Interviewer: What is the target?

Designer: A DUF2489 domain-containing protein from Xanthomonadaceae, possibly just one domain of it.

Interviewer: The target sequence is: MTQHMSHEEYIQSVRTRVVEICSGILDGTFPVLEGCRLLSSLRWEAQVDQSDTDFDTFTAIDSETDALPIGEVRRNWDPEALQALEPEIRSATEWASSLALPACKAVVQRFGA

The starting design, a 63-residue minibinder, is: NLKEKIEAGKRYALRVSRLEARLVRALTEFTEHGASDEAKQSVVDSYKKEKKAATEKFLRAIA

Structure prediction before any mutation:
Amino acid sequence: MTQHMSHEEYIQSVRTRVVEICSGILDGTFPVLEGCRLLSSLRWEAQVDQSDTDFDTFTAIDSETDALPIGEVRRNWDPEALQALEPEIRSATEWASSLALPACKAVVQRFGA
Amino acid sequence: NLKEKIEAGKRYALRVSRLEARLVRALTEFTEHGASDEAKQSVVDSYKKEKKAATEKFLRAIA
């Protein structure tokens, strides 16, 4: 039997996924750059306030890393090009982690309570 | 310099393309789940705001 989902239930399901991604970033099991890109993309469906500073952080990280091959798209890139970009990706990951970890903690507290 | 301006244009085009894909996905999901016109408009407004921010970032980079 296929389960029908209301709009409110859909929003809650998106917020649950947001918490899962944030938690993975916090415990080191989810890549921070990919996580920030996903969190920024889910912001609208999660119905987050447009002034939300934690999601502004995710959007800023996503915007600054737009050109980097992150996540599944990496499979479409030449392996030598990926290798040449790895130092930049590593540096961006370190920078992003310093900003994203506090934001993820705040989001988990707000959505996971 | 010109190289930096070309790179800024590439980043802008990529950003806009991703914002449009998010818009289509969010509106499709909201429609499927019976969202009101007001909820759908909220998504459209968010798209316009983020596209405006991307455009302003691009214009600053090429100034």

Where is the site?

Designer: Mostly on the target's helices, running from H7 and Y10 past W44 and E45 to the acidic D62 and loop residue D66. Two binder helices lie against it. All structures and binding effects here are model predictions, not experimental findings.

Interviewer: The first trial changes the binder's first helix: L to F at position 14 and R to N at position 22. The leucine grazes target D66 and A67; the arginine bonds to S40 and D62 and rests on S41 and W44. What is the impact on binding?

Designer: Negligible, most likely. The phenylalanine only grazes D66, while asparagine keeps the packing without the bonds, suggesting those are dispensable. The start remains the parent sequence.

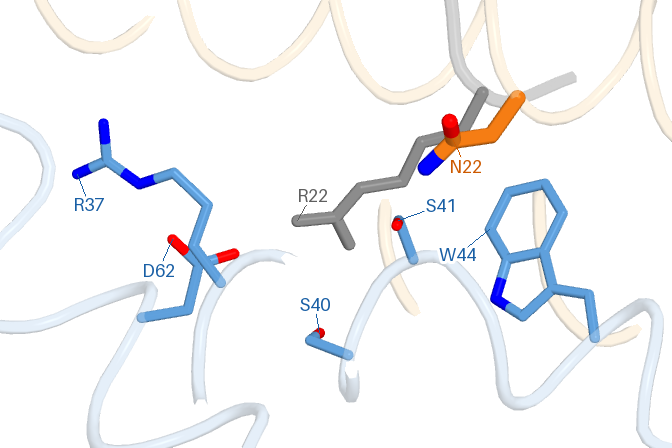
R to N at position 22 near target S40, S41, W44 and D62, with the old side chain gray, the new orange and target residues blue. The close-ups each come from a single predicted structure, whose polar contacts are dashed; some don't hold up in repeat predictions, and the text doesn't count them.

Interviewer: Is E to N at position 29, which lies against target Y10, harmful or helpful?

Designer: Very helpful, the predictions say. Asparagine keeps that contact and hydrogen-bonds to Y10 and E45. It probably suits because its amide can donate a bond to an acid that glutamate would repel. This becomes the parent sequence.

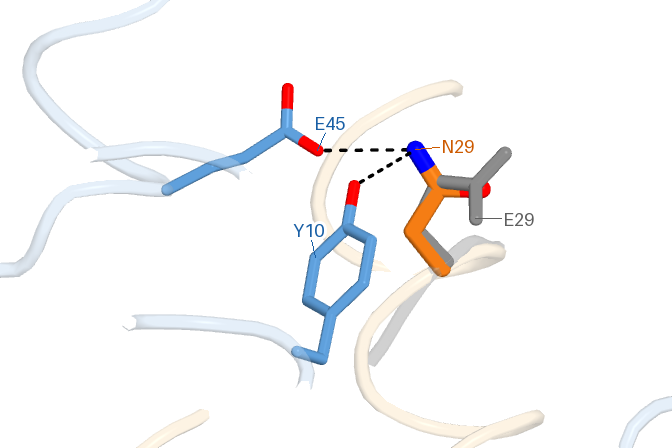
E to N at position 29, with target Y10 and E45.

Interviewer: On the second helix, glutamate packs against target W44 and hydrogen-bonds to it. What is the expected affinity change for E to M at position 50?

Designer: A decrease. Methionine touches R43 and W44 but loses the hydrogen bond, which packing apparently cannot replace.

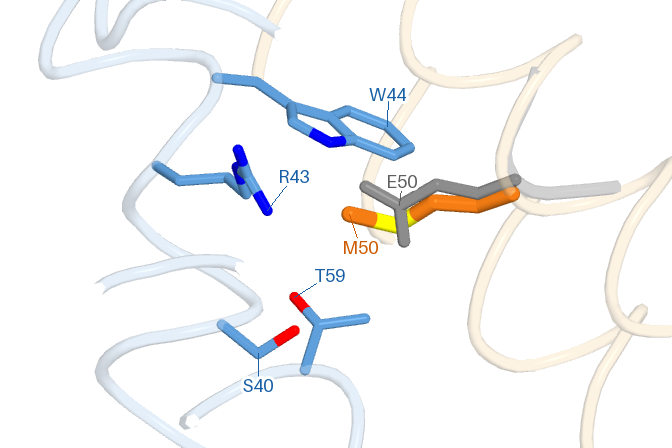
E to M at position 50, with target R43 and W44.

Interviewer: Take R to M at position 15 with V to N at position 43. The arginine forms salt bridges with target D62 and D66; the valine sits on W44. Does the pair help or harm?

Designer: It harms predicted binding. Both replacements make only faint contact, and salt bridges shift elsewhere. Either change could be responsible.

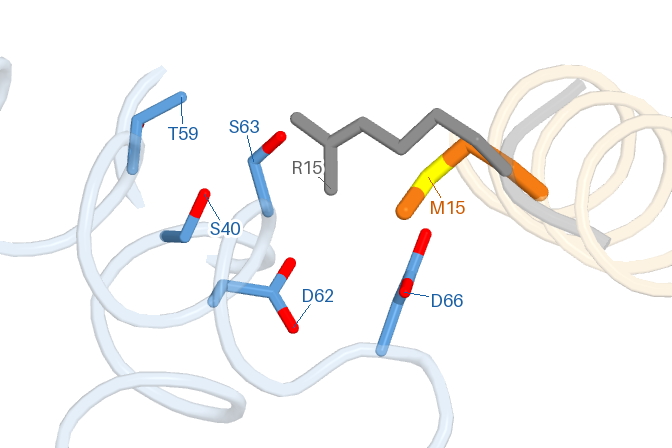
R to M at position 15, with target D62, S63 and D66.

Interviewer: Say whether R to L at position 22 raises binding. That arginine still bonds to target S40 and D62.

Designer: It doesn't; predicted binding is flat. Leucine keeps the packing on S41 and W44, which again seems sufficient.

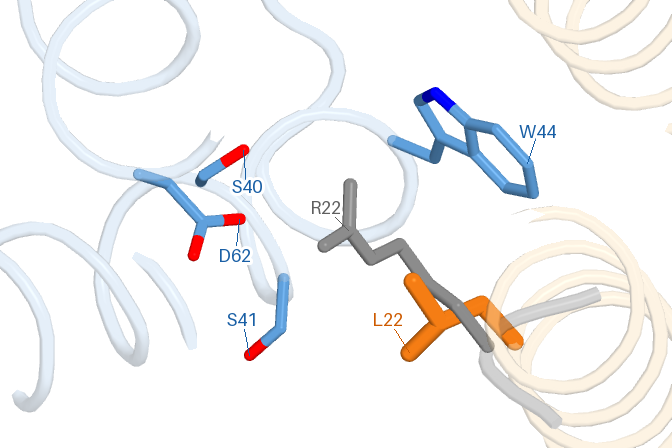
R to L at position 22, with target S40, S41, W44 and D62.

Interviewer: What about L to K at positions 19 and 23? The first leucine rests on target W44, and the second brushes it.

Designer: Strongly negative, most likely. Both lysines hardly reach W44. Charges probably make poor cover for its aromatic ring, though their separate effects are unknown.

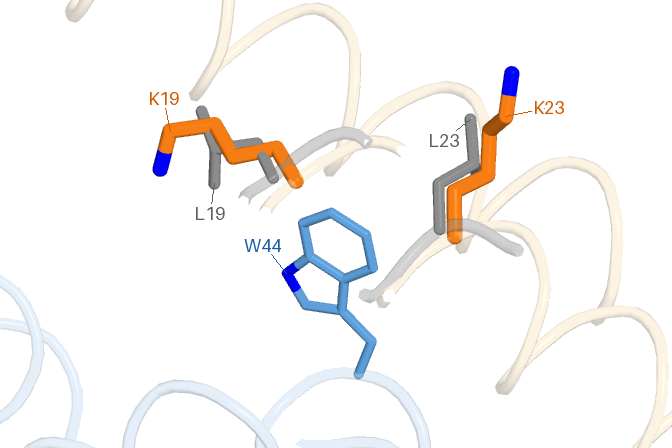
L to K at positions 19 and 23, with target W44.

Interviewer: Is N to K at position 29, now hydrogen-bonded to target Y10 and E45, harmful or helpful?

Designer: Very harmful, apparently. The model cannot place the binder reliably, so new contacts are unknown. Perhaps this spot needs a short amide more than a charge opposite to E45.

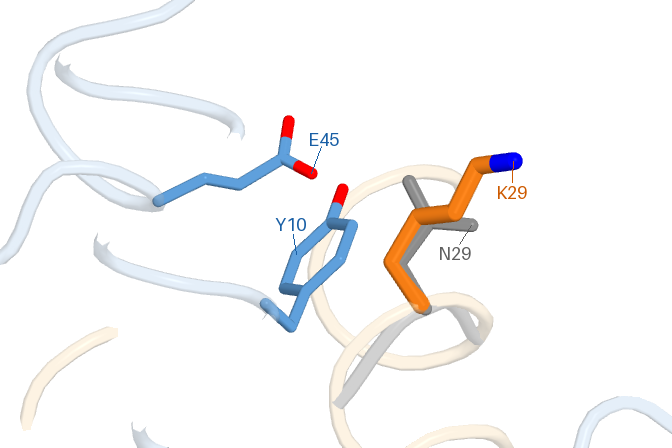
N to K at position 29, laid onto the earlier design's pose, with target Y10 and E45.

Interviewer: What is expected for R to Q at position 18? The arginine bonds to target D66 but lies against the similarly charged R37.

Designer: A decrease in affinity. Glutamine only skims R37 and D62. Pairing with the acidic patch may be worth more than escaping the repulsion.

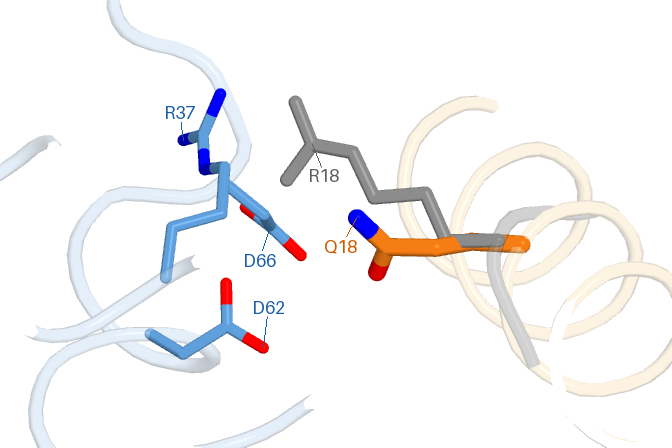
R to Q at position 18, with target R37, D62 and D66.

Interviewer: Tell me plainly whether L to D at position 19, resting on target W44, helps or harms.

Designer: It harms, by prediction. Aspartate nearly loses touch with the ring, and the binder's arginines at 18 and 22 lose salt bridges. Together with the lysine result, this suggests a nonpolar position.

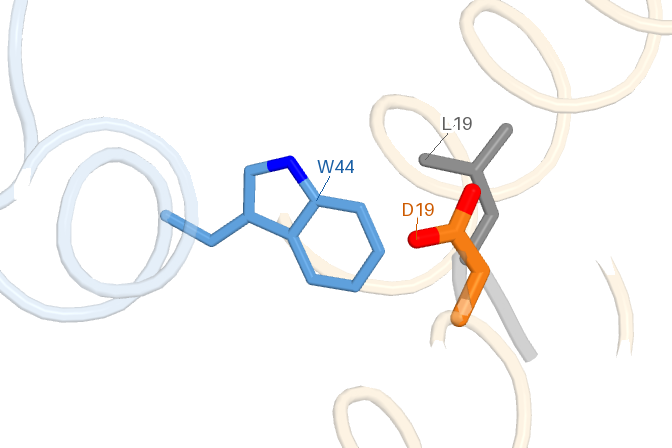
L to D at position 19, with target W44.

Interviewer: Does R to M at position 22, replacing the arginine bonded to target S40 and D62, raise binding?

Designer: It does in the model, giving a new parent sequence. Methionine lies on S41 and W44, and binder R11 gains bonds to S63 and D66. Its flexible chain may fit better, but leucine touches the same residues without benefit, so the contacts leave the gain unexplained.

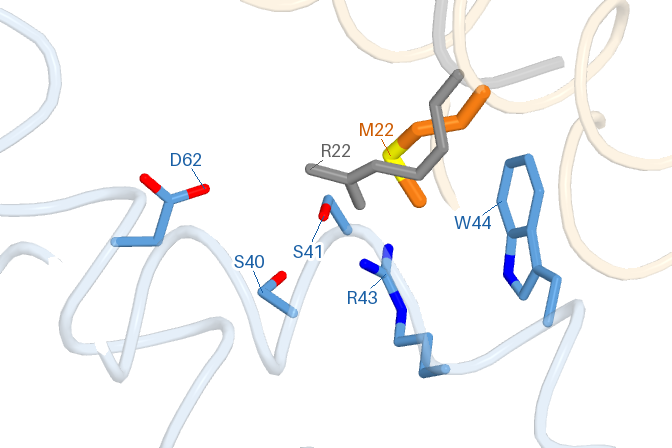
R to M at position 22, with target S41, R43, W44 and D62.

Interviewer: How would you describe the impact of D to E at position 45, on the binder's second helix, which just grazes target Q50?

Designer: Negligible, most likely. Glutamate makes no lasting contact, so the position seems peripheral.

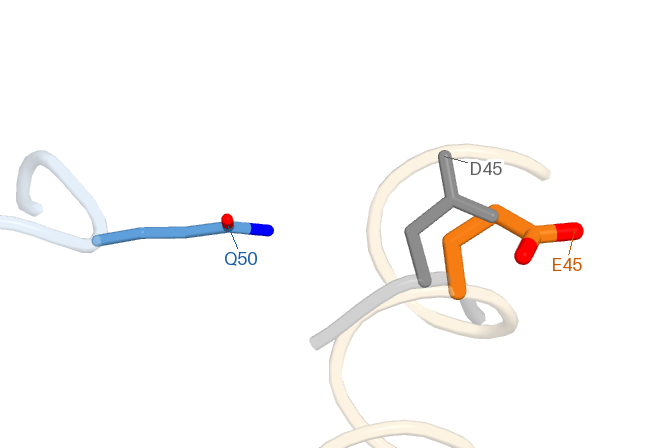
D to E at position 45, with target Q50.

Interviewer: Is L to R at position 14 with Y to F at position 47 harmful or helpful? The leucine brushes target D66, and the tyrosine packs against W44.

Designer: Neither, apparently. The new arginine pairs with D66 while binder R15 loses its salt bridges, possibly an even trade. Phenylalanine still covers W44, so the hydroxyl looks optional.

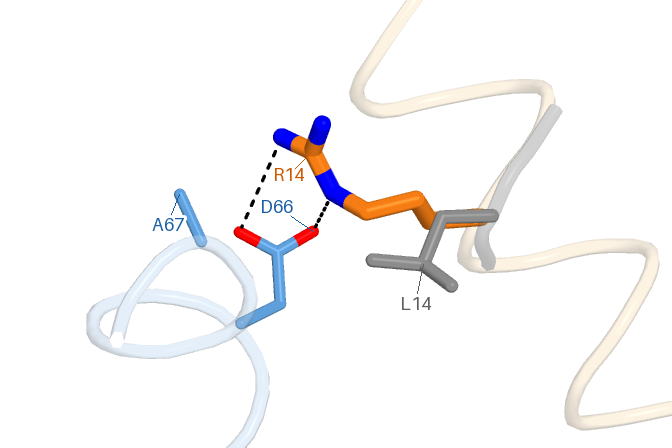
L to R at position 14, with target D66 and A67.

Interviewer: What affinity change is expected for A to L at position 39, in the second helix and faintly touching target H7 and Q47?

Designer: None to speak of. Leucine reaches both, but binder F30 loses contact with H7, perhaps cancelling any gain.

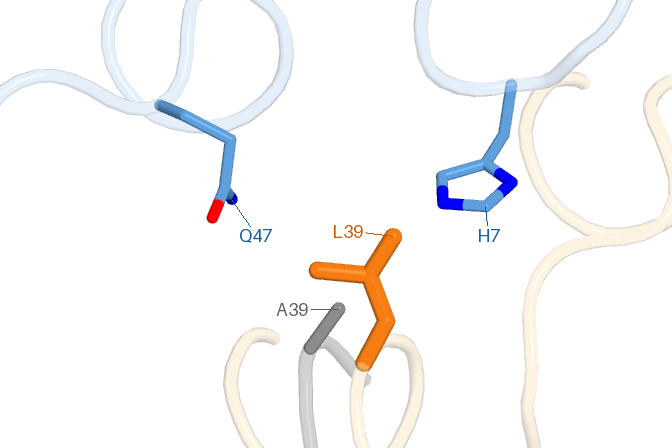
A to L at position 39, with target H7 and Q47.

Interviewer: Does A to G at position 26 with S to E at position 46 help or harm? The alanine sits against target E45; the serine touches W44 and hydrogen-bonds to Q50.

Designer: It harms predicted binding greatly. Glycine scarcely meets E45 and may loosen the helix. Glutamate touches W44 and Q50 but lacks the hydrogen bond. Either or both could matter.

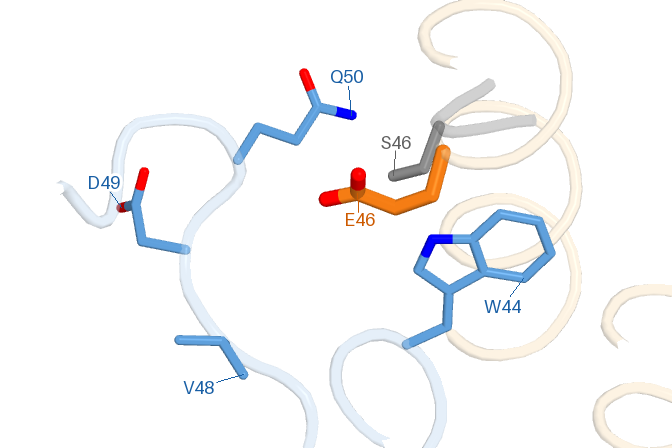
S to E at position 46, with target W44, D49 and Q50.

Interviewer: Say whether R to K at positions 11 and 18 raises binding. The first arginine bonds to target D66 and the S63 backbone; the second now lies against R37 without a salt bridge.

Designer: It does, as modelled, and this becomes the parent sequence. Binder K11 keeps both bonds, and K18 pairs with D62, though binder R15 loses its salt bridges. Slimmer positive side chains may fit better, but neither change is tested alone.

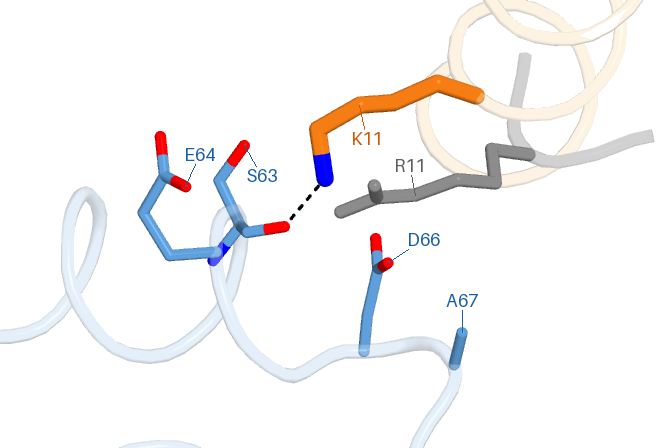
R to K at position 11, with target S63 and D66.

Interviewer: What is the impact of E to D at position 50, where glutamate now pairs with target R43 and hydrogen-bonds to W44?

Designer: Negligible, most likely. Aspartate keeps both interactions, so the acid group seems to matter more than its reach. The parent sequence stays.

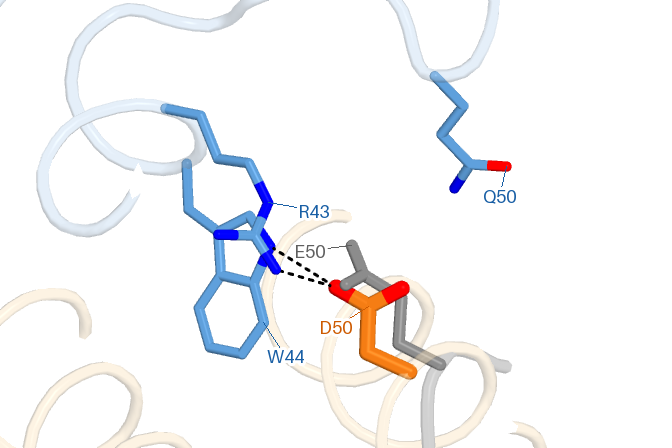
E to D at position 50, with target R43 and W44.

Interviewer: Which design comes out best?

Designer: The one with E to N at position 29, R to M at position 22, and R to K at positions 11 and 18. It is predicted to bind far better than the start, with a confidently modelled interface.

Its sequence is: NLKEKIEAGKKYALRVSKLEAMLVRALTNFTEHGASDEAKQSVVDSYKKEKKAATEKFLRAIA

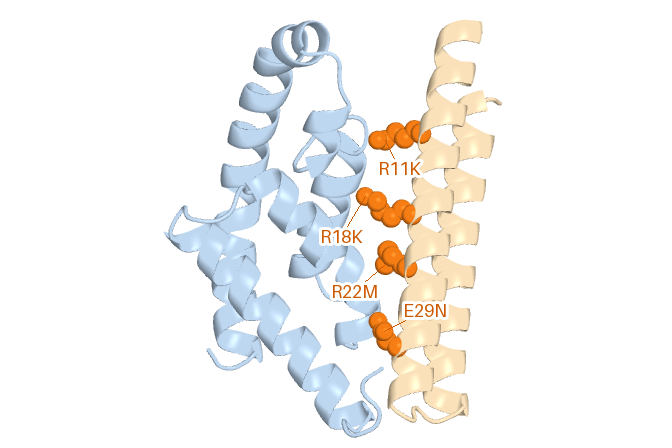
The final complex, target pale blue and binder pale orange, with side chains that differ from the start as orange spheres.

Interviewer: So what does this target want from a binder?

Designer: The predictions favor a short amide at position 29, bonding to target Y10 and E45, beside binder F30 and H33, whose packing near H7 goes untested. Around target W44 they favor leucine at 19, methionine at 22, an aromatic ring at 47 and an acid at 50 that also reaches R43. Facing target D62 and D66, they favor positive charges at 11 and 18, with the lysine pair preferred.

They weigh against glutamate or lysine at 29, charge at 19, methionine at 50 and glutamine at 18. The paired losses also argue for keeping binder R15, L23, A26, V43 and S46, though none is shown to matter individually.